The target is a Smr/MutS family protein from Mesomycoplasma, possibly a single domain of it.

Target sequence: MNNNWDRKYTIDLHGQNSDDAIIKLSNALFSFSNNENLDELEIIVGKGTGVLKIFIRDFLEKEGHFFIETEERDSFIVLKNNLKW

The site spans strand residues, including K8 to D12, E40, I44, F66, I68 to T70, I77 and L79, and loop residues, including M1, W5, D6, D39, E71 to R73 and W85. The binder is an antibody Fv.

Starting sequences: VH: DVQLQESGPSLVKPSQTLSLTCSVTGDSNSIPDWSWIRKFPGNRLEYMGYVDYEGFTYYNPSLKSRISITRDTSKNQYYLDLNSVTTEDTATYYCANLDMSYWGQGTLVTVSA VL: DIVLTQSPATLSVTPGNSVSLSCRASQSVNYNLHWYQQKSHESPRLLIKYLDLRASGIPSRFRGRGRGTRFRLSINSVETEDFGMYFCQQSRKSPRTFGGGTKLEIK

This is the structural model for those sequences.
Amino acid sequence: MNNNWDRKYTIDLHGQNSDDAIIKLSNALFSFSNNENLDELEIIVGKGTGVLKIFIRDFLEKEGHFFIETEERDSFIVLKNNLKW
Amino acid sequence: DVQLQESGPSLVKPSQTLSLTCSVTGDSNSIPDWSWIRKFPGNRLEYMGYVDYEGFTYYNPSLKSRISITRDTSKNQYYLDLNSVTTEDTATYYCANLDMSYWGQGTLVTVSA
Amino acid sequence: DIVLTQSPATLSVTPGNSVSLSCRASQSVNYNLHWYQQKSHESPRLLIKYLDLRASGIPSRFRGRGRGTRFRLSINSVETEDFGMYFCQQSRKSPRTFGGGTKLEIK
């Protein structure tokens, strides 16, 4: 999996249970926050289940991250704060 | 870094299948999610579809019955087949990653009798 | 499909001056609006992603802005290397669609 793709880091959580997914996500968010060369973190949750997607959305909201959802990949893209004008 | 190269015939006859290959070199850890895009004469761009890391495909509904996108991850190659072409399929064809942040050089395909 | 309408079709500018290119969407695309540059005989190049985030290596004179259905690309102090085609592109709904482009040319 490509971890540094045009200032973008991608993690793939599809098929994981919620406990394992949160551990991976928390580590990725920490690394993302501390790497000034990254602008985006994409979090792939996969197709065919809504449970993980709802869980990750709730987590990102509660942690206060700015993110957008993508339809094509069933993913979230976390952006560094205050990127909109 | 990542480099993409389209290859295939530059001339295809009407009713035939247009077949192109995208060869990807560079970072071997790339997610194998790749798109095809074409640019018609007159600067109109059309997104054609993609294949994702699990092998699932998405096709633009305008092309759905005619398009096939496949991959060979062992060769890092991605393929476009467009069936039953007409002169209206004359365009420059590009491969790109899913985010369209890396593009190949493009290959002009002319459909003519 | 979401239609993106770019205006003007052609924009003539003297190097050193600033310009603003317009893109209007037929329905809201939220933050999923991107900008590409294509110079003659080159492949498209991503300039701005997700409304206002510059892609790697893009000079700060390029800025994106907008909301909902109305978007603009600003180029401050246009340089001779900036002439070419500019396309907006949305990824909010499938299929992804592009605008018809604005040609930026020397006045």
């Amino acid at each position: 999996m490509n971890n540094n793709w045009d200032r973008k880091y991608t993690i793939d959580l599809h098929g994981q249970n919620s406990d394992d997914a949160i551990i991976k996500l928390s580590n990725a968010l920490f690394s993302f926050s501390n790497n000034e060369n990254l602008d985006e973190l994409e979090i792939i949750v996969g197709k065919g289940t809504g449970v993980l997607k709802i869980f990750i959305r709730d987590f990102l909201e509660k942690e206060g991250h700015f993110f957008i959802e993508t339809e094509e990949r069933d993913s979230f893209i976390v952006l560094k704060n205050n990127l909109k004008w | 870094d990542v480099q993409l190269q389209e290859s295939g015939p530059s001339l295809v006859k009407p009713s035939q299948t247009l077949s192109l290959t995208c060869s990807v070199t560079g970072d071997s850890n790339s997610i194998p999610d790749w798109s095809w895009i074409r640019k018609f004469p007159g600067n109109r761009l059309e997104y054609m579809g993609y294949v994702d890391y699990e092998g699932f495909t998405y096709y633009n509904p305008s092309l759905k019955s005619r398009i096939s996108i496949t991959r060979d991850t062992s060769k890092n190659q991605y393929y476009l087949d467009l069936n039953s072409v007409t002169t209206e399929d004359t365009a420059t064809y590009y491969c790109a990653n899913l985010d369209m942040s890396y593009w190949g050089q493009g290959t002009l395909v002319t459909v003519s009798a | 499909d979401i239609v993106l309408t770019q205006s003007p079709a052609t924009l003539s500018v003297t190097p050193g001056n600033s310009v603003s290119l317009s893109c209007r969407a037929s329905q809201s695309v939220n933050y999923n609006l991107h900008w590409y540059q294509q110079k003659s005989h080159e492949s498209p190049r991503l300039l701005i992603k997700y409304l206002d985030l510059r892609a790697s290596g893009i000079p700060s004179r390029f800025r994106g802005r907008g909301r909902g259905t109305r978007f603009r690309l600003s180029i401050n102090s246009v340089e001779t290397e900036d002439f070419g085609m500019y396309f907006c592109q949305q990824s909010r709904k499938s299929p992804r669609t592009f605008g018809g482009g604005t040609k930026l040319e020397i006045k």

Heavy- and light-chain residues carry the prefixes H: and L:, target residues have none, and numbering is sequential along each chain. All structures are model-generated, and all binding effects are predictions from scoring them, not measurements. Each round mutates the reference, the best design so far.

## Round 1: L:S56N and L:R96Y

With L:S56N in CDR-L2 and L:R96Y in CDR-L3, predicted affinity falls. The first enlarges a polar side chain, and the second replaces a positive charge with an aromatic ring. Neither this variant nor the starting design has a reliable pose, so contacts cannot explain the result. Both mutations are dropped.

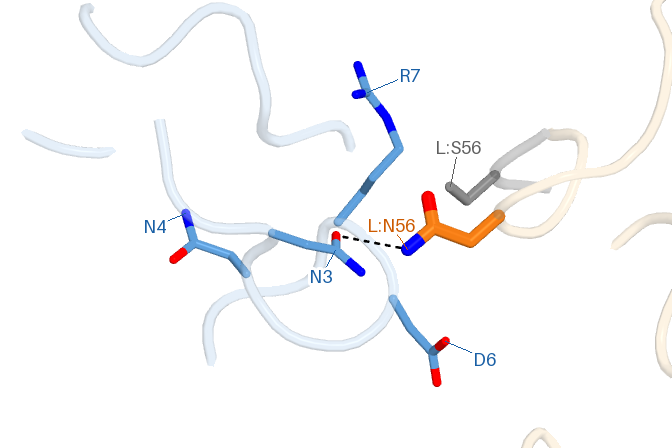
L:S56N near target N3, N4, D6 and R7, with the old side chain gray, the new one orange and target residues blue, as in all close-ups. These views use one predicted model apiece and draw its polar contacts as dashes; the text follows the consensus of the predictions, so the two can differ.

## Round 2: L:Y31M

L:Y31M in CDR-L1 is inferior to the starting design by the score. A flexible hydrophobic chain replaces an aromatic ring, but the model again settles on no dependable pose, leaving the cause unknown. The starting design remains the reference.

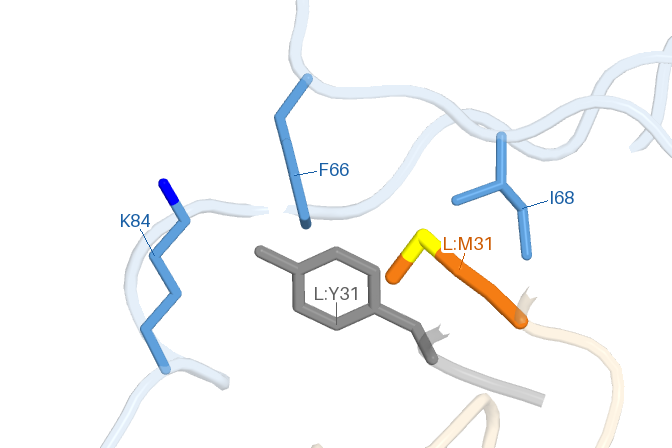
L:Y31M with target F66, I68 and K84.

## Round 3: H:S101Y

H:S101Y in CDR-H3 makes the design far more likely to bind, by the model. A defined pose emerges, in which the tyrosine lies against D6 and E40 and hydrogen-bonds to E40. Its ring and hydroxyl probably supply packing and reach that serine lacks. This variant becomes the reference.

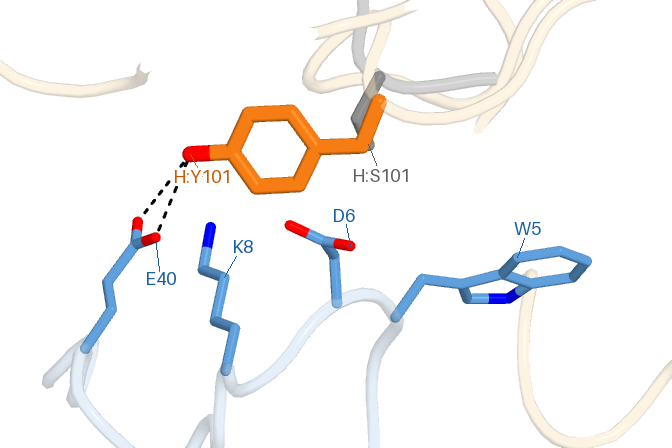
H:S101Y with target W5, D6, K8 and E40.

## Round 4: H:Y50W and L:R96P

Predicted affinity falls sharply with H:Y50W in CDR-H2 and L:R96P in CDR-L3. In the reference, H:Y50 rests against E72 and L:R96 forms a salt bridge with it, whereas the variant has no reliable pose. Proline cannot pair with the acid and tryptophan may be too bulky, but their effects are not separable. Neither is kept.

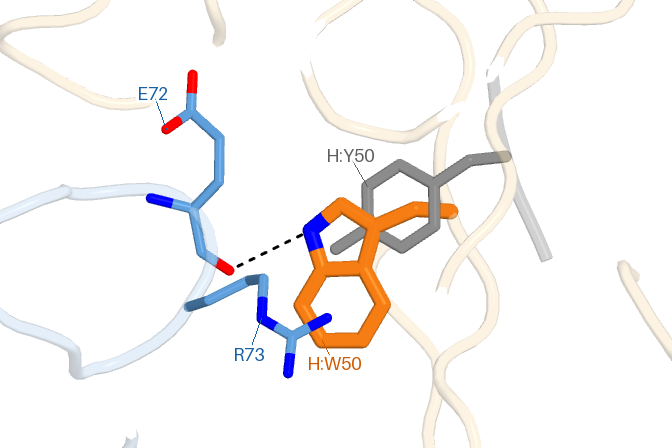
H:Y50W with target E72 and R73.

## Round 5: H:E54R and L:Y31M

Combining H:E54R in CDR-H2 with L:Y31M raises predicted affinity. H:E54 only grazes H14, while the arginine packs against D12 and forms a salt bridge with it, despite the like charge of R73 nearby. L:M31 keeps the tyrosine's contact with F66 and also reaches I68, a hydrophobic patch suited to methionine.

The pose shifts. R73 gains a hydrogen bond from H:Y50 and a salt bridge with H:D52, and H:Y53 meets T10. H:D99 moves away from the like-charged E42, while L:K49 loses its bond to the D6 backbone and L:L53 leaves D39. L:Y31M alone fared worse in round 2, but on a different background, so neither mutation can take sole credit. Both enter the reference.

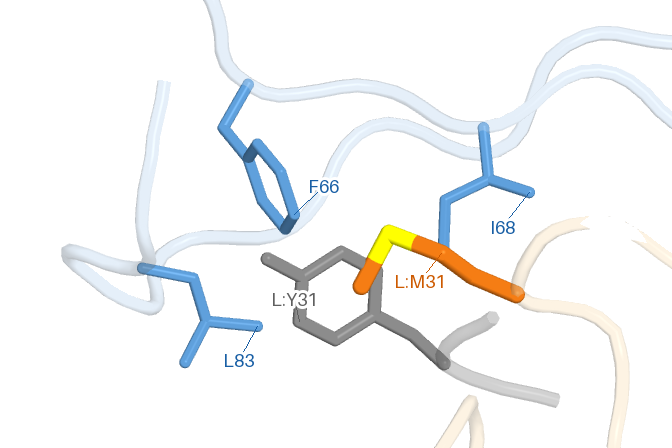
L:Y31M with target F66, I68 and L83.

## Round 6: H:I31R and H:D99S

The variant carrying H:I31R in CDR-H1 and H:D99S in CDR-H3 is superior by the score. H:I31 touches W5, whereas the arginine lies against M1, forms a salt bridge with D6 and hydrogen-bonds to the K8 backbone. H:D99 pairs with K8 but sits close to the acidic D6 and E40. Serine gives up that salt bridge, removes the like charge and hydrogen-bonds to D6.

Elsewhere, L:R54 gains W85 and L:L53 loses L79. Both mutations plausibly suit the acidic surface around D6, though their shares are unknown. Both are carried forward.

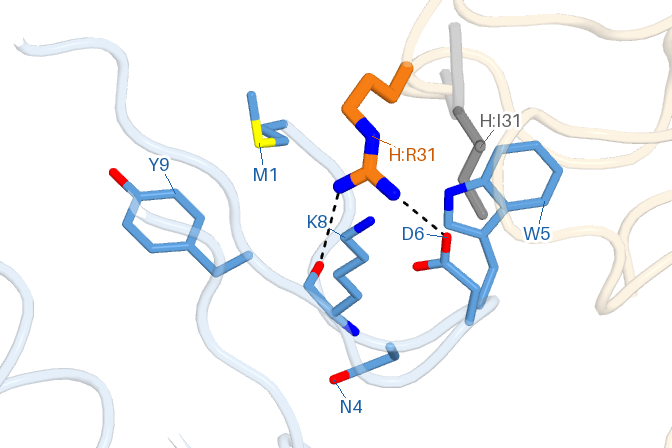
H:I31R with target M1, N4, W5, D6, K8 and Y9.

## Round 7: H:L98R

H:L98R in CDR-H3 lowers predicted affinity. Leucine packs against R73. Arginine keeps that contact and adds salt bridges to E42 and E72, but brings positive charge near K8 and R73. H:D33 now pairs with R73, while the H:Y50 hydrogen bond to R73, the L:M31 contact with I68 and the L:N32 bond to the E69 backbone disappear. Repulsion and rearrangement appear to outweigh the new bridges, and leucine stays.

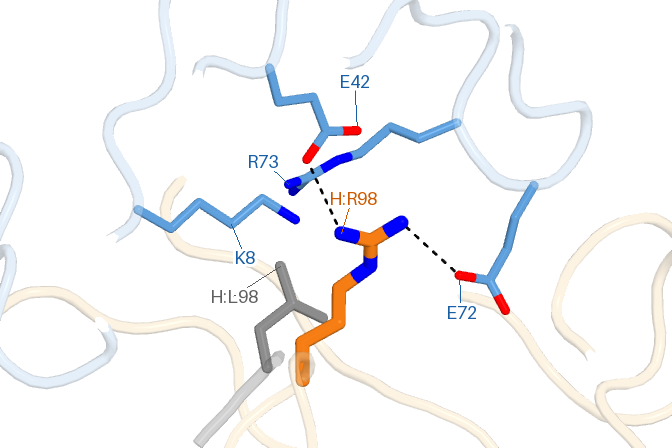
H:L98R with target K8, E42, E72 and R73.

## Round 8: H:L98R and L:D52N

Pairing H:L98R with L:D52N in CDR-L2 leaves the design less likely to bind, by the model. The arginine has the same mix of favorable and unfavorable neighbors, and H:Y50 again loses its bond to R73, although H:D27 gains contact with W5. Light-chain position 52 stays peripheral, brushing L83 and K84 instead of W85. Given round 7, H:L98R is the likelier cause. The reference is unchanged.

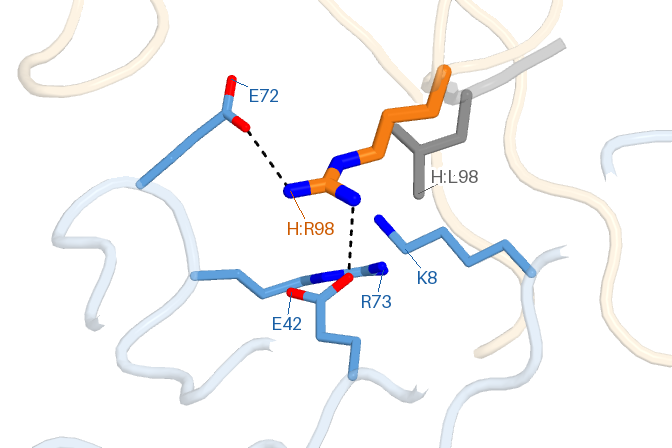
H:L98R, made alongside L:D52N, with target K8, E42, E72 and R73.

## Round 9: L:R96K

L:R96K in CDR-L3 is far inferior by the score. Lysine still touches E72 but does not form arginine's salt bridge. The pose shifts: H:Y50 and H:D52 lose their bonds to R73, which pairs with H:D33, and H:Y53 moves from T10 to D12. Positive charge alone seems insufficient here, and the longer reach and forked guanidinium group of arginine probably matter. L:R96 is retained.

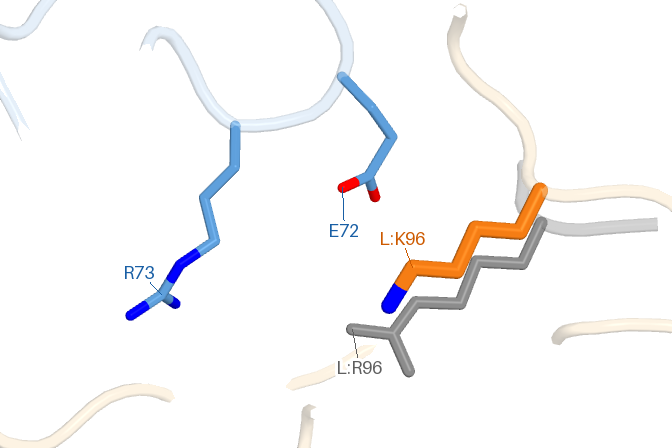
L:R96K with target E72 and R73.

## Round 10: H:R54H and H:Y102L

H:R54H in CDR-H2 and H:Y102L in CDR-H3 together cause a large fall in predicted affinity. Histidine bonds to H14, giving up the arginine's salt bridge with D12 and its packing against I44. Leucine still touches W5 but has no hydroxyl to bond to its backbone. In the shifted pose, H:Y50 and H:D52 lose their bonds to R73, and H:D1 and H:D33 approach the like-charged D6 and E72, respectively. Either mutation could be responsible, and both are discarded.

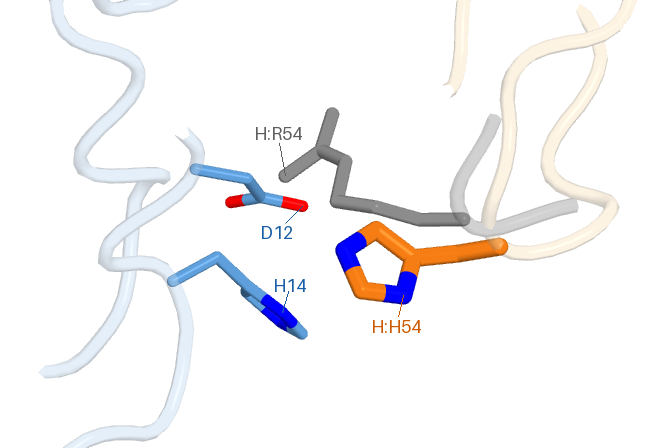
H:R54H with target D12 and H14, the old binder laid onto the new pose.

## Round 11: H:Y53F and L:L53M

Predicted affinity is essentially unchanged by H:Y53F in CDR-H2 and L:L53M in CDR-L2. Phenylalanine covers M1 and T10 as tyrosine does, suggesting that the hydroxyl is dispensable. Methionine keeps leucine's contact with D39 and trades L83 for L79, while L:R54 loses W85. The pair appears tolerated but is not adopted.

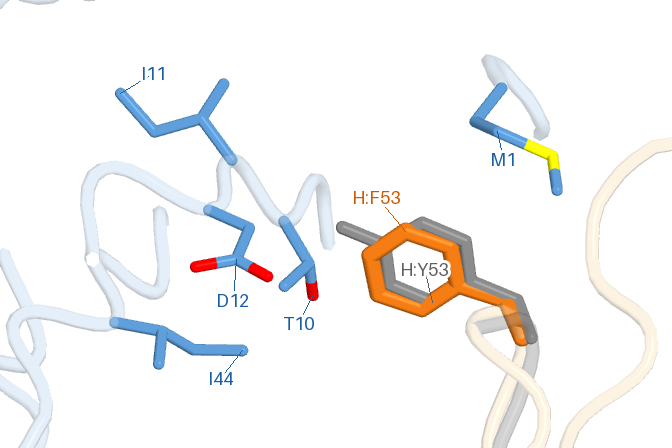
H:Y53F with target M1, T10, I11, D12 and I44.

## Round 12: L:R92G

By the model, L:R92G in CDR-L3 makes binding less likely. The arginine's backbone hydrogen-bonds to T70 and to the backbone of E71 and E72, and glycine keeps only the link to E72. The bonds from L:S91 to T70 and from L:N32 to E69 also go. Since the lost bonds involve backbone atoms, glycine probably loosens a loop that must hold its shape. The mutation is rejected.

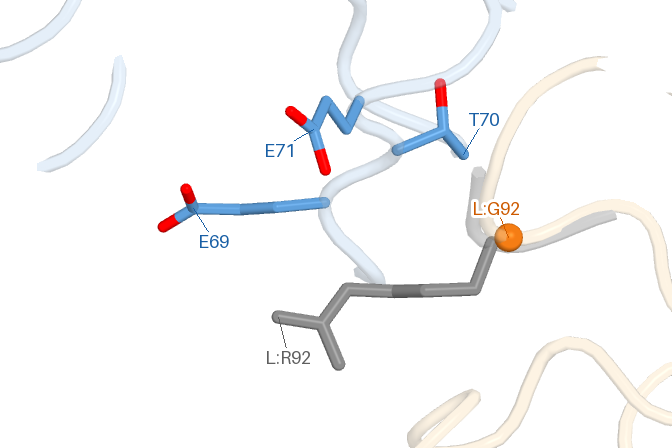
L:R92G with target E69, T70 and E71.

## Round 13: H:D33E and L:R96G

With H:D33E in CDR-H1 and L:R96G in CDR-L3, the design is far inferior by the score. H:D33 has no stable target contact, while the longer glutamate forms a salt bridge with R73. Glycine loses the bridge to E72 and hardly reaches it. The pose shifts, again breaking the bonds from H:Y50 and H:D52 to R73. The resemblance to round 9 points to the loss of L:R96, although H:D33E may contribute. Neither is kept.

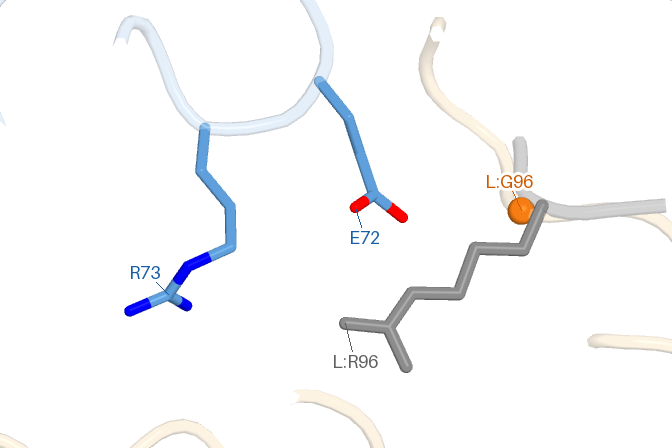
L:R96G with target E72 and R73.

## Round 14: L:D52N

L:D52N alone leaves predicted affinity about level. Aspartate and asparagine both merely skim W85, so charge at this edge of the interface seems to matter little. L:L53 loses L83 and L:R54 loses W85 without evident cost. The reference stands.

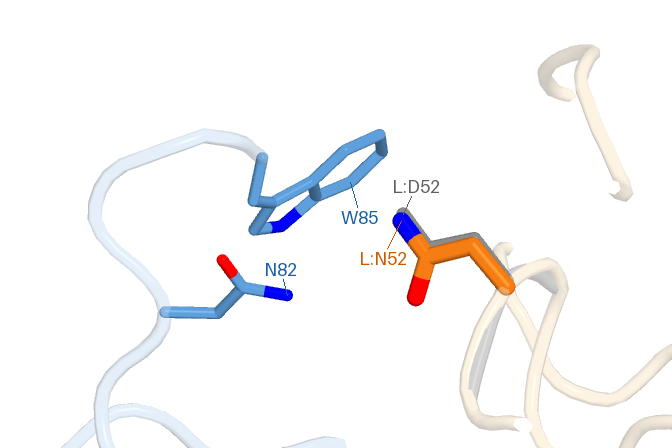
L:D52N with target N82 and W85.

## Round 15: H:D27E and H:R54F

H:D27E in CDR-H1 with H:R54F in CDR-H2 is much less likely to bind, by the model. H:D27 makes no lasting contact, and glutamate only brushes W5. Phenylalanine lies against T10 and D12 but loses the D12 salt bridge and the I44 contact. H:Y53 leaves T10, and L:S91 and L:R92 lose their backbone bonds to T70. As in round 10, losing H:R54 is a plausible but unisolated cause. Both mutations are dropped.

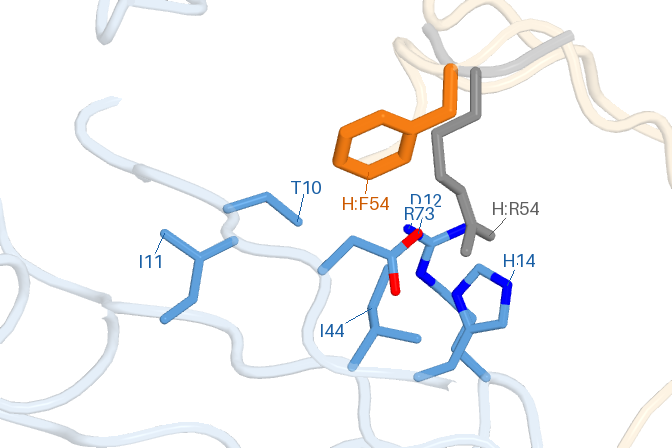
H:R54F with target T10, I11, D12, H14, I44 and R73.

## The final design

The best design is that of round 6, carrying H:I31R, H:E54R, H:D99S, H:S101Y and L:Y31M. Its predicted affinity is far above that of the start, and its modelled interface is moderately confident.

Final sequences: VH: DVQLQESGPSLVKPSQTLSLTCSVTGDSNSRPDWSWIRKFPGNRLEYMGYVDYRGFTYYNPSLKSRISITRDTSKNQYYLDLNSVTTEDTATYYCANLSMYYWGQGTLVTVSA VL: DIVLTQSPATLSVTPGNSVSLSCRASQSVNMNLHWYQQKSHESPRLLIKYLDLRASGIPSRFRGRGRGTRFRLSINSVETEDFGMYFCQQSRKSPRTFGGGTKLEIK

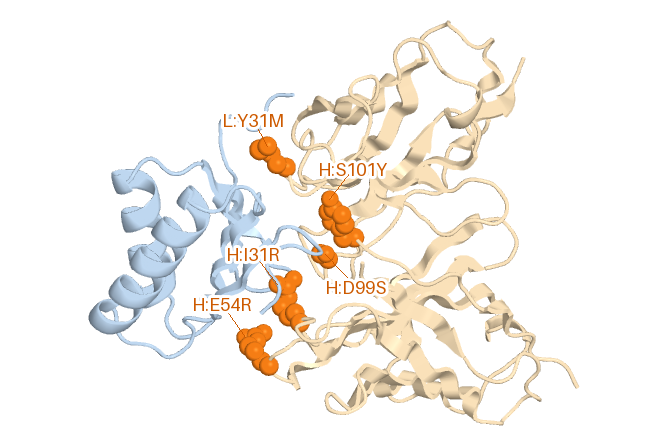
The final complex, with the target pale blue, the binder pale orange and side chains that differ from the start as orange spheres.

The predictions favor arginines that reach the target's acids: L:R96 to E72, where even lysine falls far short, and, on evidence from paired mutations, H:R54 to D12 and H:R31 to D6. Around W5 and D6 they favor tyrosines at H:101 and H:102 and a small, neutral hydrogen-bonding residue at H:99. R73 is best met by H:Y50, H:D52 and an uncharged H:L98.

On the light chain, the favored design sets L:M31 and L:Y50 against the hydrophobic patch of F66, I68, I77 and L79, pairs L:K49 with D39 and E40, and bonds the CDR-L3 backbone to T70 through E72. L:52, and apparently H:53 and L:53, tolerate conservative changes. The predictions disfavor glycine at L:92, arginine at H:98 beside K8 and R73, and new salt bridges gained at the expense of the existing bonds to R73.